Student: This site mixes an arginine-rich patch, exposed glutamates and hydrophobic helix surface. How can one antibody suit all three?

Tutor: The target is a winged helix-turn-helix transcriptional regulator from unclassified Caldilineaceae. All structures and binding effects here come from computer prediction, not experiment.

Student: The target reads: MAPVRRSRDVSVPELSEEPVSESSAKRNATDAATVSLAAAFKAVGHPVRLKILELLSRQSGPMCVCHIESNFVLSQPTISHHLRLLRRAGLVVSERRGTWIYYSTAKEGVATLQQFLNLIMPDHGEHTHGIPN

The starting antibody Fv reads: VH: QVQLQESGPGLVKPSETLSLTCTVSGYTNEFLVLWNWIRQPFGKGLEWMGYISGLGYTRFNPSLKNRVTISRDTSKNQFSLKLSSVTAADTAVYYCARRFSPYESHYWGQGTTVTVSS VL: DIQMTQSPSSLSASVGDRVTITCRASQDVDDDLNWYQQKPGKAPKLLIYYADNLESGVPSRFSGSGSGTDYTFTISSLQPEDIATYFCQQSFLVPYTFGGGTKLEIK

This is the structural model for those sequences.
């Protein structure tokens, strides 16, 4: 899971207790994997962060923070804030190369989101001939 | 609920490969879970060695990347560490650890001591 | 690599005392700073993440603060069960590095 694990982002510790009504608390006990998946989607769900991820995906390697910032009409603190949210969600990784910090997409996080979307993808069977198997 | 247990030989000869397994019980295969190896030489600090994700993606400490391999066996709920070409400097307690963030570790195994000695 | 310097390396205090441990990073770690407790013969246990967030189930006497390169861990009223070694760890840059630890003892 990305670094995102806040008490304010998780209203039910998985531990999470029985604050909800009745036995549904046991059945609705928050799975930690579901909580972290939701947090990762929340981190992607912002126009600036989507653009940062798109920008990084077009590079053949990591991109320095200064170059990322030059692609936006936003202040350096604002871009750094969005990068922090993406990093804590496990969607980017930072590394030092020389004197600069570089960012790249984190395959482990992005692939997880991709796999979930594929899992819930509806079947296109309305226009599919034959359903052999 | 989740429990981790390290296993493997406690003694390894110099120049050989250290091989450890972490067995996970209680629950496994969460999408955003990272399975870490961390070691602690006696009386010294902790060193992050690397992780493997639930989907098989790995990252390693650059100082170890030429010697370290982390792999998983989902059928046995296990993930493994191999460290090649060991020396006395690799003598340490080795921990496996599970977390949903690549940077924090919430559940840790008990640790296993590996001594590198002739 | 980001060097993490803890001070003091050891500390003796009485039950009920306020205990403060500091961690200095060789560069800004953007509040991606964690605190762990390790009791003798045991694995570390996460107490504080992202500089000031208390992990679930950790007593409220533990807290963290700081930003940039300078971080502080505090026990507001020391209890006998708090005897342990405490470590900070940055999670901003690979490799994720730990401080050298602070051994806490009861007088």

Tutor: Numbering is sequential along each chain. Antibody residues are marked heavy-chain or light-chain; the rest are the target's.

Student: What about proline in place of heavy-chain Tyr103, which lies against Arg87, with tyrosine in place of light-chain Asp31, which has a backbone hydrogen bond with Arg88?

Tutor: The pair is predicted to diminish binding, and no reliable pose emerges. Proline may distort the loop, or losing an acid near arginines may hurt.

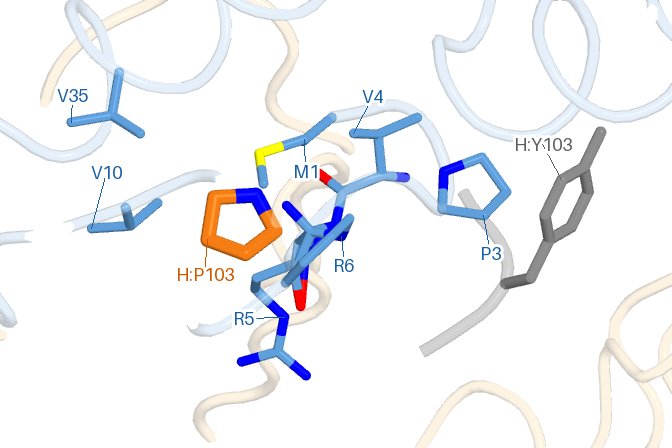
Proline in place of heavy-chain Tyr103, overlaid on the earlier pose near Arg5, Arg6 and Val35, with the old side chain gray, the new orange and target residues blue. Dashes in these pictures mark polar contacts in a single prediction; the text goes by what most predictions agree on, which may be fewer bonds.

Student: Take threonine in place of heavy-chain Arg99, which has no steady contact, and histidine in place of light-chain Phe92, which touches Arg87 and Ile101 and has a backbone hydrogen bond with Ser94.

Tutor: These are predicted to diminish binding sharply, leaving the pose uncertain. Histidine may be too polar beside Ile101, though either change could be responsible.

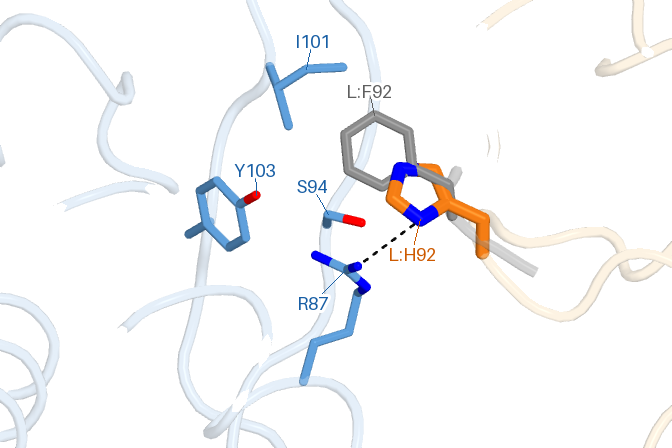
Histidine in place of light-chain Phe92, with Arg87, Ser94 and Ile101.

Student: And lysine in place of heavy-chain Tyr27, also without steady contact, plus valine in place of heavy-chain Arg59, which touches Val93 and forms a salt bridge with Glu108?

Tutor: Together they greatly diminish predicted binding, with no dependable pose. Valine cannot pair with an acid, but the lysine might also unsettle its loop.

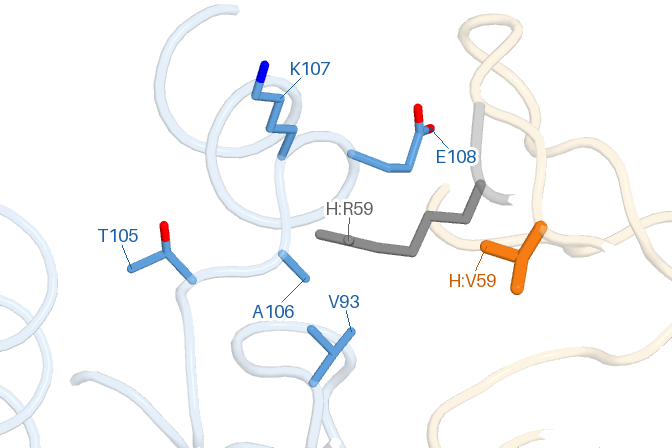
Valine in place of heavy-chain Arg59, with Val93 and Glu108.

Student: Heavy-chain Ser101 has no consistent target contact. What does phenylalanine in its place do?

Tutor: It is predicted to boost binding and is kept. The ring settles against Ala89 and Gly90, and the residue makes a backbone hydrogen bond with Ser36. The pose shifts, moving heavy-chain Arg59's salt bridge to Glu95. Those small target residues probably leave room for a ring to bury surface.

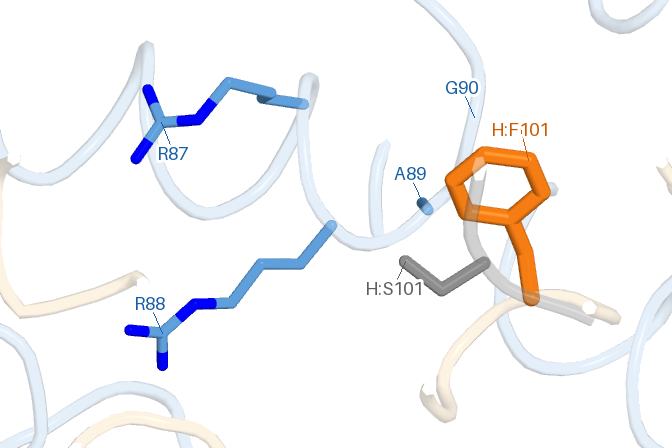
Phenylalanine in place of heavy-chain Ser101 near Ala89 and Gly90, with the old binder overlaid on the new pose.

Student: How about valine in place of light-chain Leu93, now resting on Ser94, Glu95 and Arg96?

Tutor: This boosts predicted binding too, so the best design so far carries both changes. Valine touches Ser94, Glu95 and Ile101, while light-chain Val94 reaches the target's Val93 and heavy-chain Arg59 hydrogen-bonds to Ser104. A shorter side chain may seat the loop better against this strand.

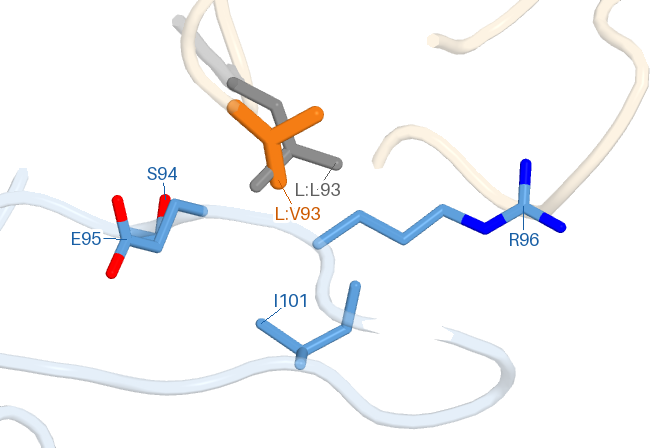
Valine in place of light-chain Leu93, with Ser94, Glu95, Arg96 and Ile101.

Student: Light-chain Asp32 forms salt bridges with Arg87 and Arg88. What about asparagine in its place?

Tutor: That is predicted to diminish binding severely. The pose moves, and asparagine manages only a hydrogen bond to Arg88. Since the side chains are nearly the same shape, the negative charge is probably what matters.

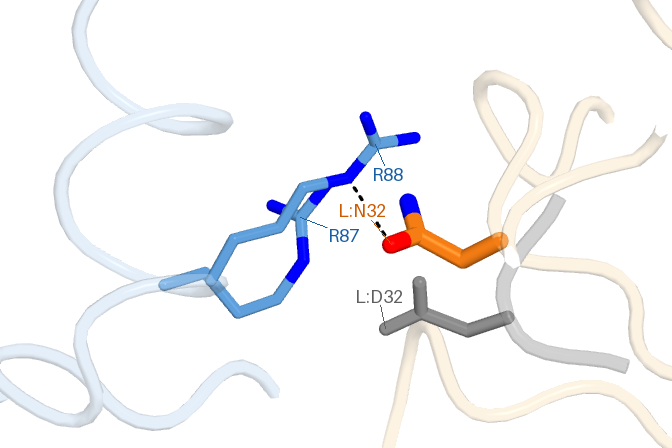
Asparagine in place of light-chain Asp32, with Arg87 and Arg88.

Student: And serine in place of heavy-chain Thr28, which has no lasting contact?

Tutor: Predicted binding is essentially unchanged, so threonine stays. Serine also remains clear of the target, which likely explains why.

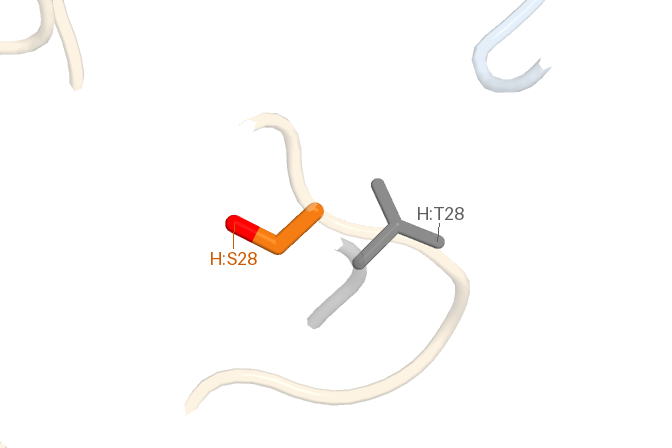
Serine in place of heavy-chain Thr28, with no target residue close enough to show.

Student: Consider tyrosine in place of heavy-chain Arg59, currently engaging Val93, Glu95 and Ser104.

Tutor: Binding is expected to hold level, and arginine remains. Tyrosine hydrogen-bonds to Glu95, so a long, neutral donor can apparently substitute for the charge.

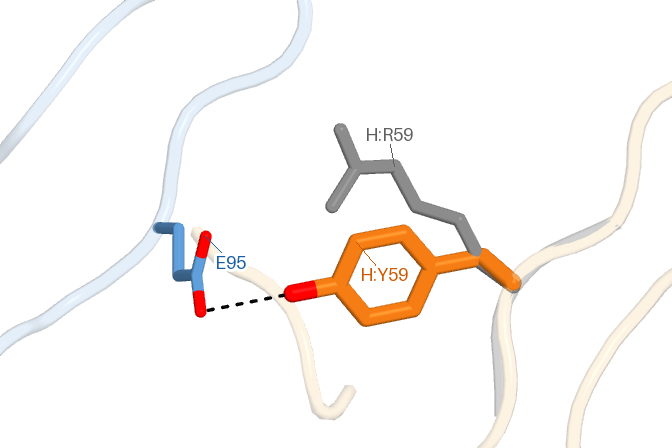
Tyrosine in place of heavy-chain Arg59 beside Glu95, with the old binder overlaid on the new pose.

Student: What of isoleucine in place of light-chain Phe92, the ring against Arg87 and Ile101?

Tutor: The change is predicted to diminish binding. Isoleucine keeps those partners and the backbone bond with Ser94, so these contacts don't explain it. Perhaps a flat, nonpolar ring fits better against arginine.

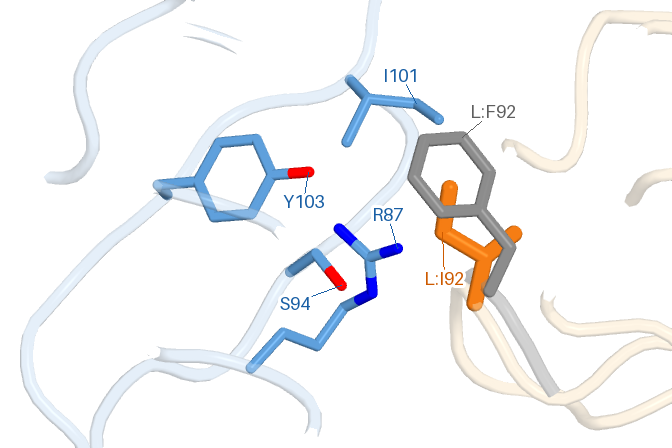
Isoleucine in place of light-chain Phe92, with Arg87, Ser94 and Ile101.

Student: Suppose we have serine in place of heavy-chain Leu55, which leans on Glu108, Ala111 and Gln115.

Tutor: It makes little predicted difference and is not kept. Serine only grazes that helix, but heavy-chain Tyr51 and heavy-chain Arg59 re-engage Glu108, possibly compensating.

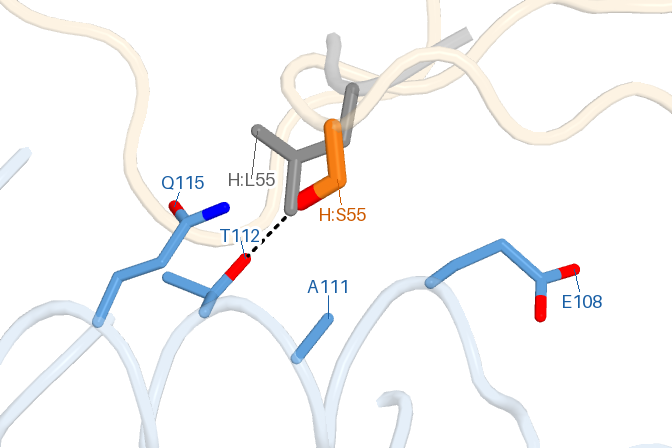
Serine in place of heavy-chain Leu55, with Glu108, Ala111, Thr112 and Gln115.

Student: What about tryptophan in place of heavy-chain Tyr103, now touching Val35, with isoleucine in place of light-chain Asp30, which pairs with Arg84 and Arg87 and has a backbone bond with Arg88?

Tutor: The combination is predicted to diminish binding. Tryptophan adds contact with Glu22, while isoleucine merely rests on Arg84. The lost salt bridges are a plausible cause, though neither change is isolated.

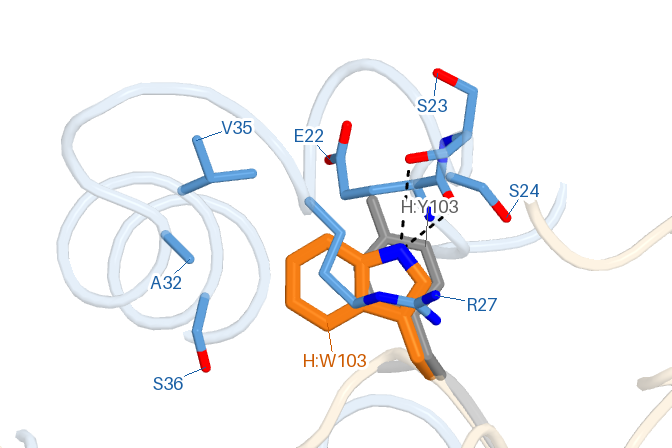
Tryptophan in place of heavy-chain Tyr103, with Glu22 and Val35.

Student: And glutamate in place of that same arginine-binding light-chain Asp30?

Tutor: Modelled binding is about the same, so aspartate stays. Glutamate keeps the Arg84 salt bridge but loses Arg87, suggesting some latitude in the acid's length.

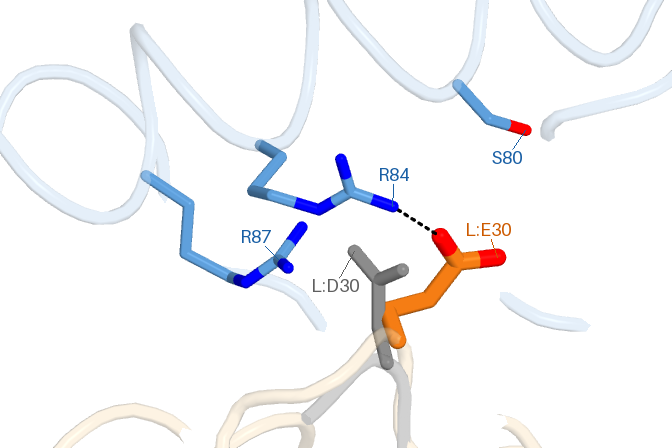
Glutamate in place of light-chain Asp30, with Arg84 and Arg87.

Student: Heavy-chain Tyr57 lies along Lys107 and Glu108. What happens with tryptophan in its place?

Tutor: The predicted effect is negligible, and tyrosine is retained. The larger ring meets the same residues, so its extra surface seems unused.

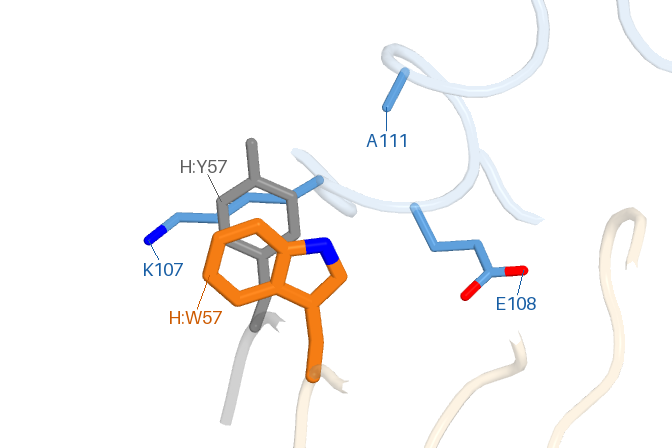
Tryptophan in place of heavy-chain Tyr57, with Lys107, Glu108 and Ala111.

Student: Take threonine in place of heavy-chain Arg59, the partner of Val93, Glu95 and Ser104, with tryptophan in place of light-chain Asp32, the partner of Arg87 and Arg88.

Tutor: They are predicted to diminish binding drastically, and no trustworthy pose results. Losing the aspartate could suffice, given the asparagine design, but threonine may also fall short of Glu95.

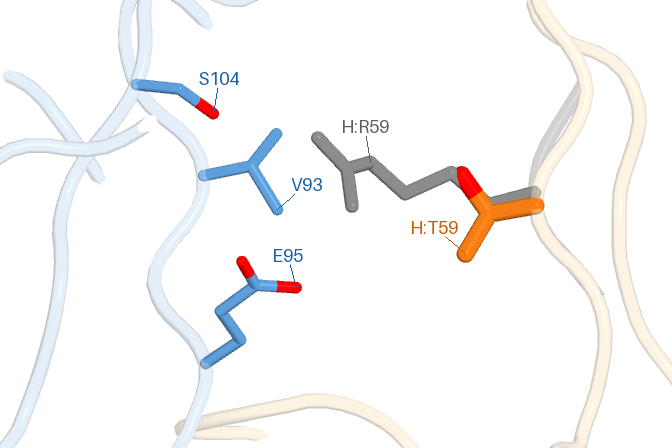
Threonine in place of heavy-chain Arg59, overlaid on the earlier pose near Val93, Glu95 and Ser104.

Student: How about tryptophan in place of light-chain Tyr50, which sits against Arg88?

Tutor: Computed binding hardly moves, so tyrosine stays. Tryptophan also lies against Arg88, and either ring seems adequate.

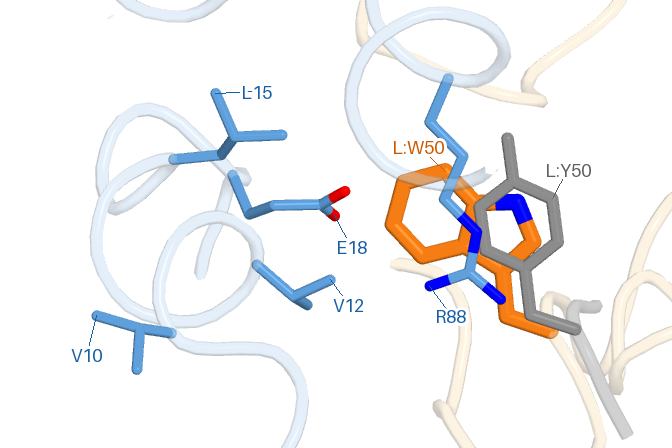
Tryptophan in place of light-chain Tyr50, with Leu15, Glu18 and Arg88.

Student: And tyrosine in place of heavy-chain Phe31, touching Ala33, Leu37 and Thr112, plus threonine in place of heavy-chain Leu55, touching Glu108, Ala111 and Gln115?

Tutor: This pair is predicted to boost binding and is kept. Tyrosine preserves the ring's contacts, threonine rests on Ala111 and Thr112, and heavy-chain Leu34 and heavy-chain Tyr51 engage Glu108. The fit around that helix may improve, but neither change can be credited alone.

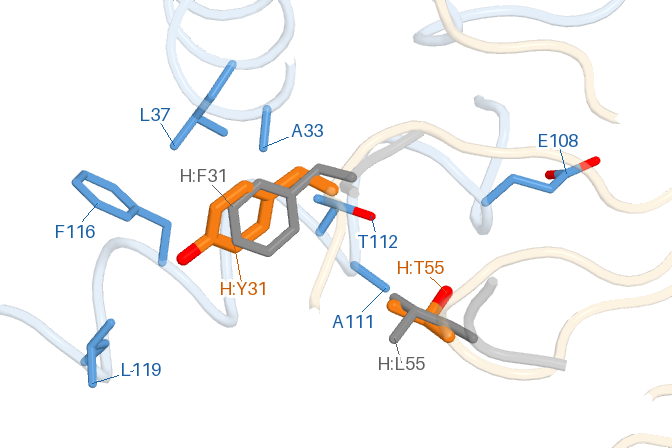
Tyrosine in place of heavy-chain Phe31 and threonine in place of heavy-chain Leu55, with Ala33, Leu37, Glu108, Ala111 and Thr112.

Student: Which design is best overall?

Tutor: That one, combining heavy-chain Tyr31, heavy-chain Thr55, heavy-chain Phe101 and light-chain Val93. Its changes are predicted to boost binding greatly over the start, with moderate confidence in the interface.

Its sequence is: VH: QVQLQESGPGLVKPSETLSLTCTVSGYTNEYLVLWNWIRQPFGKGLEWMGYISGTGYTRFNPSLKNRVTISRDTSKNQFSLKLSSVTAADTAVYYCARRFFPYESHYWGQGTTVTVSS VL: DIQMTQSPSSLSASVGDRVTITCRASQDVDDDLNWYQQKPGKAPKLLIYYADNLESGVPSRFSGSGSGTDYTFTISSLQPEDIATYFCQQSFVVPYTFGGGTKLEIK

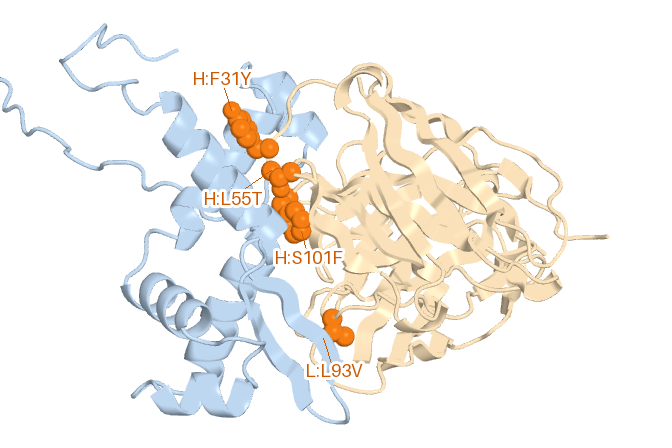
The whole final complex, with the target pale blue, the binder pale orange and changed side chains as orange spheres.

Student: So what does this target want?

Tutor: The predictions favor acids facing Arg84, Arg87 and Arg88, especially light-chain Asp32, with either acid at light-chain 30. They favor phenylalanine at light-chain 92 against Arg87 and Ile101, and at heavy-chain 101 over Ala89 and Gly90. Compact valine suits light-chain 93, and a long hydrogen-bond donor at heavy-chain 59 suits the glutamates. Heavy-chain Tyr31 and heavy-chain Thr55 are favored as a pair around Thr112.

Enlarging the rings at heavy-chain 57 or light-chain 50 brings no predicted gain. The predictions argue against neutralizing the light-chain acids or replacing light-chain Phe92, and, less certainly, against short side chains at heavy-chain 59.